Interviewer: A phenylalanine stands on a loop at this site, surrounded by nanobody side chains. What protein does it belong to?

Designer: The mRNA interferase HigB from Acidobacteriaceae. All the structures here, and every gain, loss or neutral effect, are computed rather than measured.

Interviewer: The target sequence is: MRVIARGTLNDFVKSRVPKAQQKIVKDHLDAWYAEAEKAAWKTSAELKAQYSSASIISAERVVFNIKGNDYRLVVAINYSFGILLIKWLGTHEEYDKIDVKEVAYDENRYANSSDKK

The starting nanobody, numbered sequentially along its chain, is: QVKLEESGGGSVQAGGSLRLSCAASGHISSVYVMGWFRQVPGKEREGVARIFSKDGGTWYADSVRDRFTISQDNAKNTVYLQMNSLKLEDTAIYYCTLLDLFAERGGEIVEVWGQGTQVTVSS

Structure prediction before any mutation:
Amino acid sequence: MRVIARGTLNDFVKSRVPKAQQKIVKDHLDAWYAEAEKAAWKTSAELKAQYSSASIISAERVVFNIKGNDYRLVVAINYSFGILLIKWLGTHEEYDKIDVKEVAYDENRYANSSDKK
Amino acid sequence: QVKLEESGGGSVQAGGSLRLSCAASGHISSVYVMGWFRQVPGKEREGVARIFSKDGGTWYADSVRDRFTISQDNAKNTVYLQMNSLKLEDTAIYYCTLLDLFAERGGEIVEVWGQGTQVTVSS
Repeated sequence: MRVIARGTLNDFVKSRVPKAQQKIVKDHLDAWYAEAEKAAWKTSAELKAQYSSASIISAERVVFNIKGNDYRLVVAINYSFGILLIKWLGTHEEYDKIDVKEVAYDENRYANSSDKK
Repeated sequence: QVKLEESGGGSVQAGGSLRLSCAASGHISSVYVMGWFRQVPGKEREGVARIFSKDGGTWYADSVRDRFTISQDNAKNTVYLQMNSLKLEDTAIYYCTLLDLFAERGGEIVEVWGQGTQVTVSS
């Protein structure tokens, strides 16, 4: 599958993960990325067979568990084109507060907050 | 709503070349994928080639790699499929496709298909 955008994973680790945990979380995200990139899922059933803990939210939305139960990764998938679009990444506590069916990519979620007044 | 118009199909002898064109019109985000699928009647559609708007990255099916080249023009709303060294097995209906990755509220991916253009390769 083509995974878009890998930079979001790196930005999340740098901005939202405690420094002591950053290498461990990055290693889990990189492992997920490598598996997703190699995968040729044609259906949600094939995806679920490989990732049994994944939640199939709709025809196009899937939630992966990263580092056990610590993090949730929300993606949109087009199986015909073989594309995964990363929509949201956060802790499971943060996940409980979002509308998983509606959450969209937010380029500012991990943006540099340089403006202090 | 996005519309796709294909052109450039037709008949050619084996070993020959054709160039397909696809023009997209309507509102499209800055991050989209355009490409081509093909279908032999009675069989499933198969992906042929894709090009990503953002970085120009390409993908090709193994059956067409090194014979077909996908490209986009300066306007970024038109893609071309240069088909060289055509084989009898390349005979199919070719569909231009567009996937808008940041279309629509709610983050849904929008998928658009053209009407198809016939490519016939004869001996």

How do they meet?

Designer: That phenylalanine, target Phe81, touches the nanobody's framework, CDR2 and CDR3. CDR3 also covers target Ile83 and Leu85 on a neighboring strand, while CDR2 reaches target Arg2 and Ile4. Each design mutates the reference, the best nanobody so far, and is compared with it.

Interviewer: What does Leu98Trp/Glu111Arg do in CDR3?

Designer: It ranks far worse, and no reliable pose emerges. Leu98 only grazes target Phe81, while Glu111 lies against that ring and hydrogen-bonds to target Asn78. Added bulk or the reversed charge could be responsible.

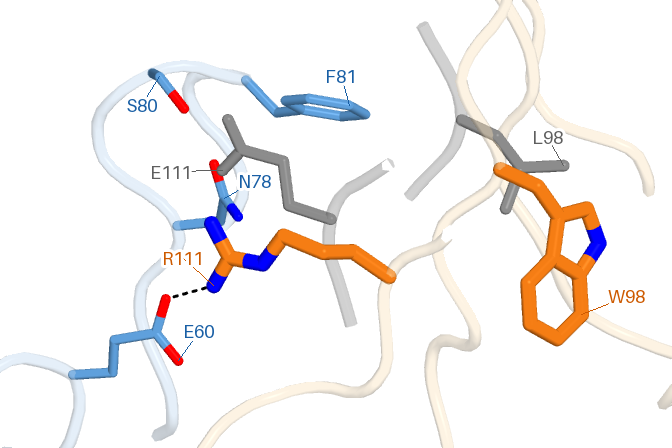
Leu98Trp/Glu111Arg near target Glu60, Asn78, Ser80 and Phe81, with old side chains gray, new ones orange and target residues blue. The close-ups each come from a single predicted structure, whose polar contacts are dashed; only those that persist from model to model count as bonds in the text.

Interviewer: And Leu99Glu, also in CDR3?

Designer: The modelled interaction gets much weaker, with no dependable pose. Leu99 nestles against target Asn78, Phe81 and Ile83, and burying a charge in that largely nonpolar spot is probably costly.

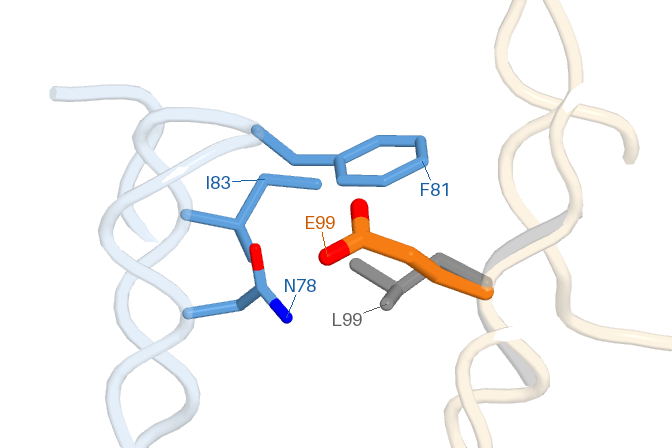
Leu99Glu laid onto the earlier pose, beside target Asn78, Phe81 and Ile83.

Interviewer: How does Gly107Trp/Glu111Ile fare?

Designer: It ranks worse. Trp107 keeps the glycine's backbone hydrogen bond to target Lys87 but adds no packing. Ile111 still touches target Phe81 but cannot hydrogen-bond to Asn78, and the nanobody's Phe102 leaves target Tyr105. Either mutation could be the cause.

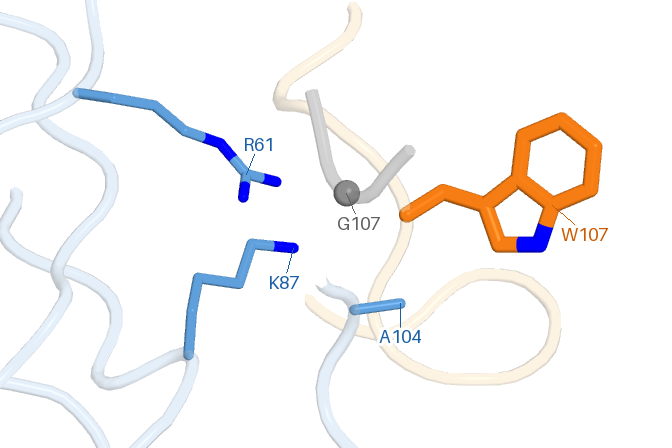
Gly107Trp with target Arg61, Lys87 and Ala104.

Interviewer: What about Leu99Tyr/Gly107Gln?

Designer: That is predicted to impair binding severely, leaving no trustworthy pose. Tyrosine may be too large for the leucine's place by target Phe81, or the loop may need glycine's flexibility.

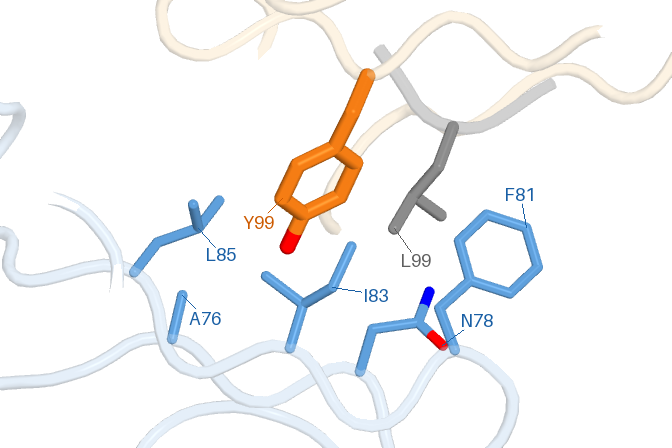
Leu99Tyr among target Ala76, Asn78, Phe81, Ile83 and Leu85.

Interviewer: And Leu101Ile/Ile109Ser, both in CDR3?

Designer: This is expected to enhance affinity, and it becomes the reference. Leu101 touches only target Ile83, whereas Ile101 spans Ile4, Ile83 and Leu85. Ser109 gives up most of the isoleucine's packing on target Ala76 and Leu85. Nearby, the nanobody's Glu104 gains a salt bridge to target Lys87 as Gly107 loses its bond there. Wider hydrophobic coverage plausibly helps, though neither mutation is isolated.

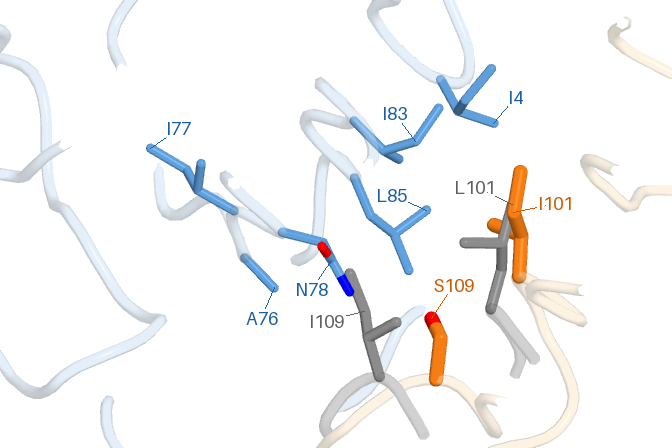
Leu101Ile/Ile109Ser against target Ile4, Ala76, Asn78, Ile83 and Leu85.

Interviewer: What happens with Phe52Leu in CDR2?

Designer: It ranks about the same, so the reference stays. Leucine keeps the ring's contact with target Ile4 but loses Arg2. Elsewhere, new polar contacts with target Glu60 and Arg61 may offset losses at Ser80 and Leu85.

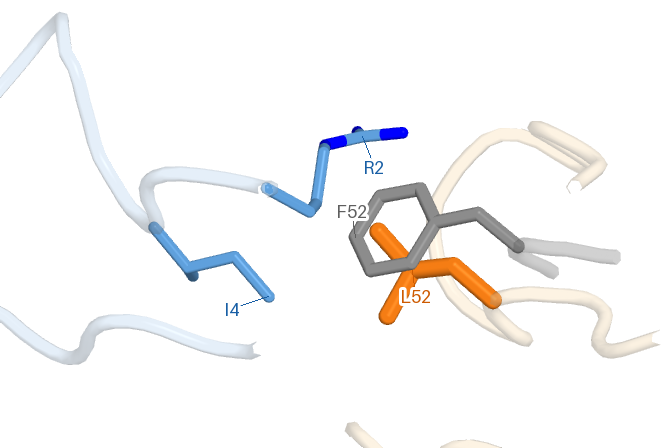
Phe52Leu beside target Arg2 and Ile4.

Interviewer: And Arg50Lys/Leu99Phe?

Designer: The pair is computed to be unfavorable. Arg50, in CDR2, hydrogen-bonds to the backbone of target Ser80 and Phe81 and lies against the Phe81 side chain. Lysine, lacking arginine's broad, flat tip, keeps only the bond to Phe81. Phe99 has the same partners as leucine, but the salt bridge to target Lys87 disappears.

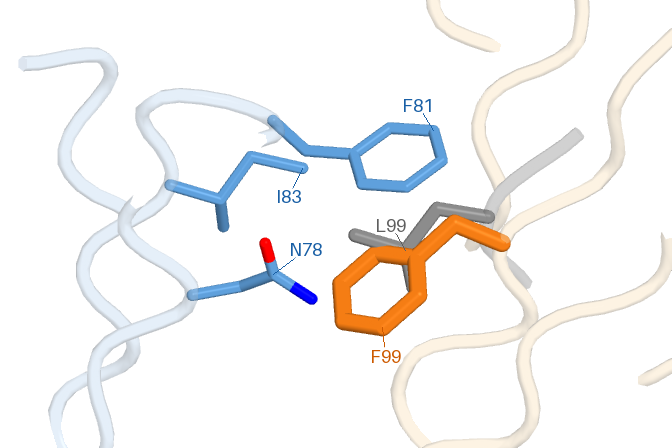
Leu99Phe with target Asn78, Phe81 and Ile83.

Interviewer: How about Phe52Trp/Leu99Lys?

Designer: It ranks far worse and yields no convincing pose. Lysine brings a charge to the leucine's place by target Phe81 and Ile83, which I suspect is the trouble, given Leu99Glu. Tryptophan could also crowd target Arg2 and Ile4.

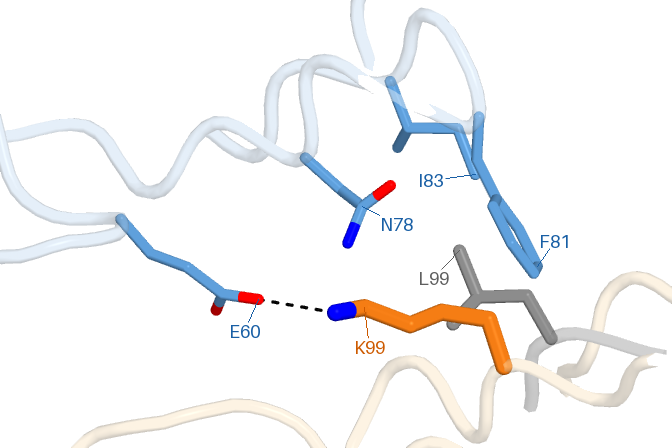
Leu99Lys near target Glu60, Asn78, Phe81 and Ile83.

Interviewer: What comes of Arg50Leu/Glu111Tyr?

Designer: A large reduction in affinity is expected, and the nanobody shifts position. Tyr111 retains the hydrogen bond to target Asn78 and the contact with Phe81. Leu50 also touches Phe81, but its side chain cannot hydrogen-bond to that loop's backbone, which may remove an anchor. Packing on target Ile83 and Leu85 thins as well.

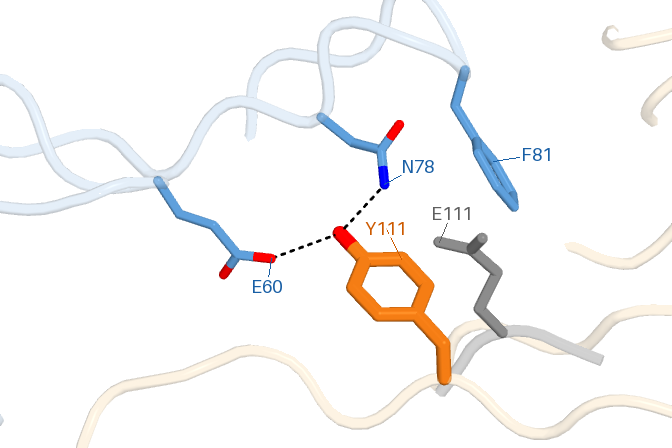
Glu111Tyr beside target Glu60, Asn78 and Phe81.

Interviewer: And Arg50Leu/Phe102Met?

Designer: The modelled interaction again gets far weaker, and the pose moves. Leu50 rests on target Phe81 and Ile83 without arginine's hydrogen bonds. In CDR3, Phe102 covers target Ile4, Leu85 and Tyr105, while methionine just brushes Tyr105. Both designs with Leu50 suggest that arginine matters, though each carries another mutation.

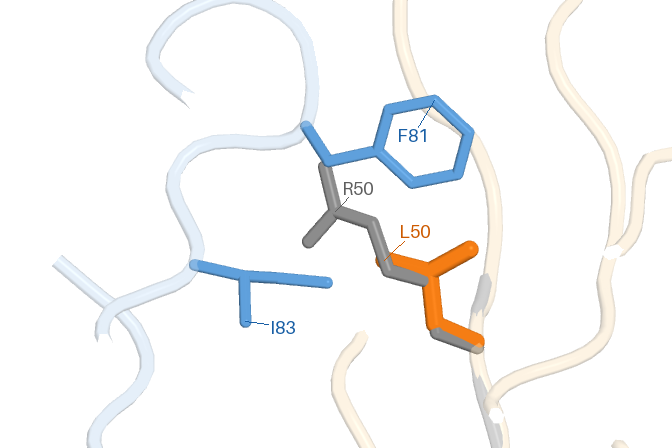
Arg50Leu by target Phe81 and Ile83, with the old nanobody laid onto the new pose.

Interviewer: What does Ser109Asn do?

Designer: Predicted binding hardly changes. Where serine skims target Leu85, asparagine packs against it and hydrogen-bonds to Lys87. However, the nanobody's Leu99 leaves target Ile83 and its Phe102 leaves Leu85, so gains and losses may cancel. The reference is unchanged.

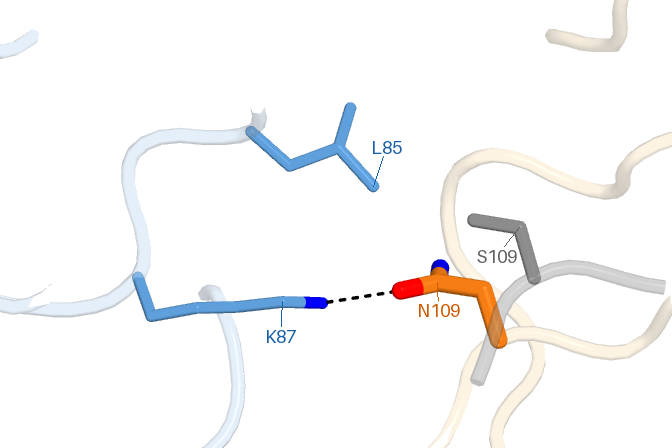
Ser109Asn next to target Leu85 and Lys87.

Interviewer: And Ser109Met/Glu111Thr?

Designer: This is predicted to improve binding, and both mutations carry forward. Methionine's long nonpolar side chain reaches target Ala76 and Ile83, which serine does not, and its backbone hydrogen-bonds to Glu60. Thr111 stays on target Phe81 without the bond to Asn78, so that bond seems dispensable here. The nanobody's Glu104 adds a salt bridge to target Arg61. The credit belongs to the pair.

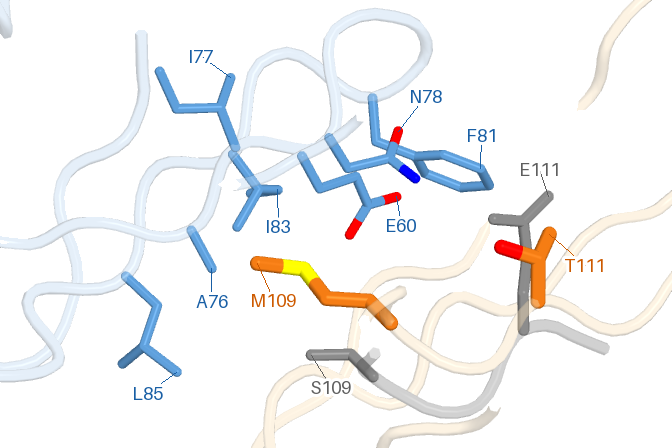
Ser109Met/Glu111Thr with target Glu60, Ala76, Asn78, Phe81 and Ile83.

Interviewer: How does Asp55Gln/Ile101Met compare?

Designer: It ranks worse. Asp55 in CDR2 forms a salt bridge with target Arg2, whereas neutral glutamine finds no lasting partner. Met101 keeps target Ile4 and Ile83 but misses Leu85. Either loss could account for the result.

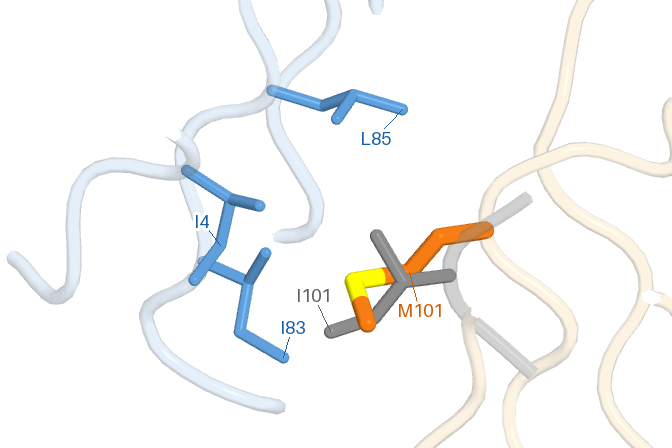
Ile101Met against target Ile4, Ile83 and Leu85.

Interviewer: And Ile101Lys alone?

Designer: It is computed to be strongly unfavorable, and the pose shifts. Lysine abandons target Ile4, Ile83 and Leu85, making only glancing contact with Lys87 and Tyr105. That hydrophobic patch presumably offers a charge nothing to replace the surrounding water.

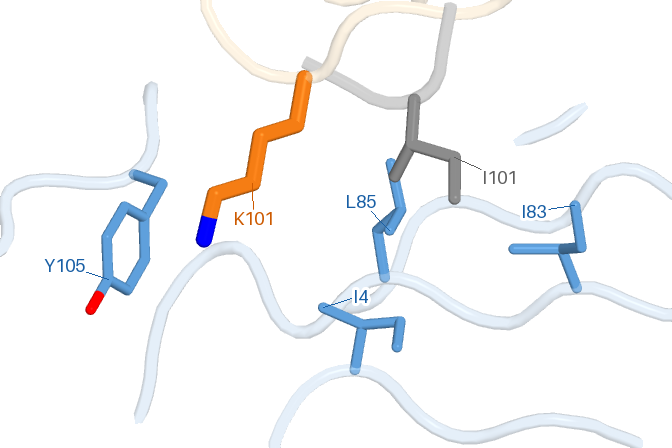
Ile101Lys with target Ile4, Ile83, Leu85 and Tyr105.

Interviewer: What about Val33Thr/Glu108Gln, in CDR1 and CDR3?

Designer: The effect is computed to be roughly neutral, and neither is kept. Gln108 removes a negative charge close to target Glu60 and adds contact with Ala59. The more polar Thr33 keeps valine's contact with target Phe81 but loses Ile83. These may balance, or both may matter little.

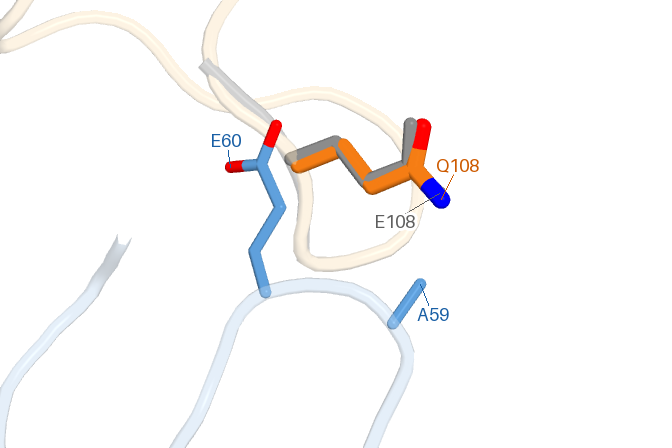
Glu108Gln beside target Ala59 and Glu60.

Interviewer: What does Phe52Leu do on the present reference?

Designer: Here it ranks better and becomes the new reference. Leucine touches target Arg2 and Ile4 just as phenylalanine does, so the contacts don't explain the gain. The same mutation is neutral before Met109 and Thr111 arrive, which suggests its value depends on the rest of the interface.

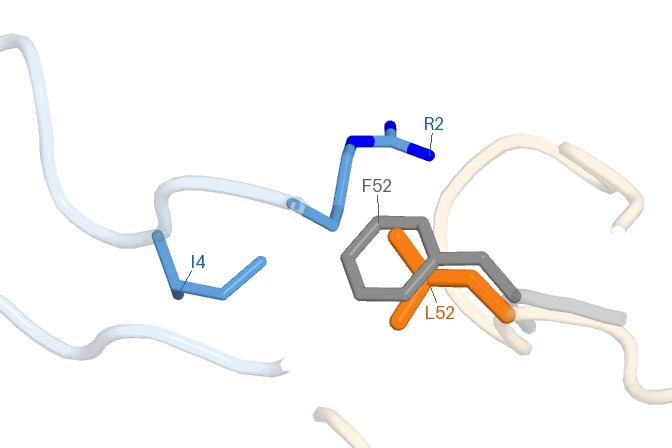
Phe52Leu with target Arg2 and Ile4.

Interviewer: And Leu99Met/Phe102Ile?

Designer: The modelled interaction gets much weaker. Met99 keeps leucine's contacts with target Asn78, Phe81 and Ile83. Ile102 touches target Tyr105 but, unlike the ring, falls short of Leu85. The nanobody's Arg50 also loses its bond to target Ser80. Staying hydrophobic is apparently not enough at one or both positions.

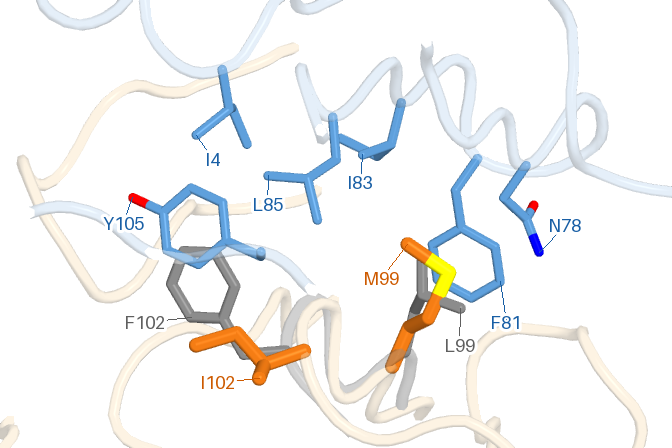
Leu99Met/Phe102Ile among target Ile4, Asn78, Phe81, Ile83, Leu85 and Tyr105.

Interviewer: How does Thr97Ile/Leu99Val fare in CDR3?

Designer: It is expected to reduce affinity sharply. Ile97 touches target Phe81 as threonine does, but the shorter Val99 no longer reaches Ile83. The nanobody's Thr111 trades target Phe81 for a hydrogen bond to Asn78, and its Arg50 lets go of Ser80. The fit around that loop seems disturbed.

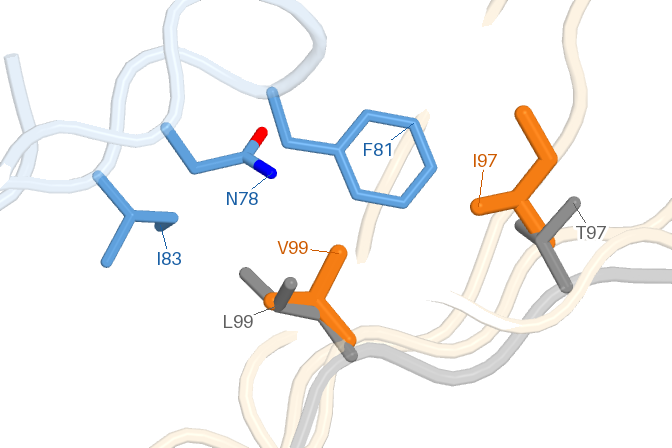
Thr97Ile/Leu99Val beside target Asn78, Phe81 and Ile83.

Interviewer: Which design is best overall?

Designer: The one carrying Phe52Leu/Leu101Ile/Ile109Met/Glu111Thr relative to the start. It ranks far better than the starting nanobody, and its interface is predicted with confidence.

Its sequence is: QVKLEESGGGSVQAGGSLRLSCAASGHISSVYVMGWFRQVPGKEREGVARILSKDGGTWYADSVRDRFTISQDNAKNTVYLQMNSLKLEDTAIYYCTLLDIFAERGGEMVTVWGQGTQVTVSS

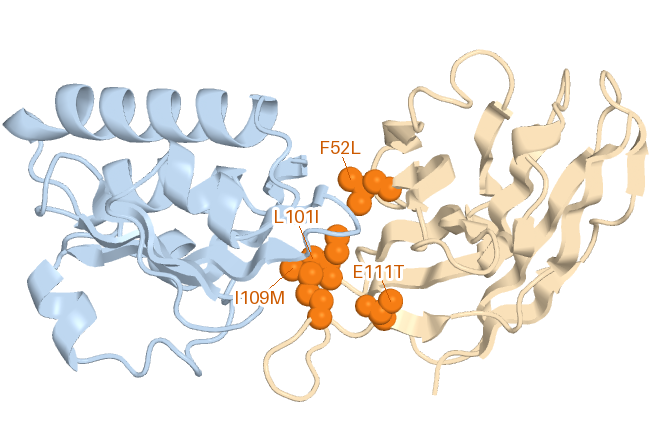
The final complex, with the target pale blue, the nanobody pale orange and side chains that differ from the start as orange spheres.

Interviewer: So what does this target want from a binder?

Designer: The predictions favor enclosing target Phe81, here with the nanobody's Val33, Phe37, Thr97, Leu99 and Thr111, while Arg50 hydrogen-bonds to that loop's backbone. Every design replacing Arg50 or Leu99 ranks worse, although only Leu99Glu isolates one of them.

Along the target's strands, they favor well-fitted nonpolar side chains: Ile101 across Ile4, Ile83 and Leu85, Phe102 on Leu85 and Tyr105, Met109 on Ala76 and Ile83, and, in this setting, Leu52 by Arg2 and Ile4. Charges suit the rim, where the nanobody's Asp55 pairs with target Arg2 and its Glu104 with Arg61 and Lys87.

They argue most clearly against a charge at nanobody position 99 or 101. They also discourage giving up Arg50's hydrogen bonds or Phe102's ring, and assuming that one hydrophobic side chain can stand in for another.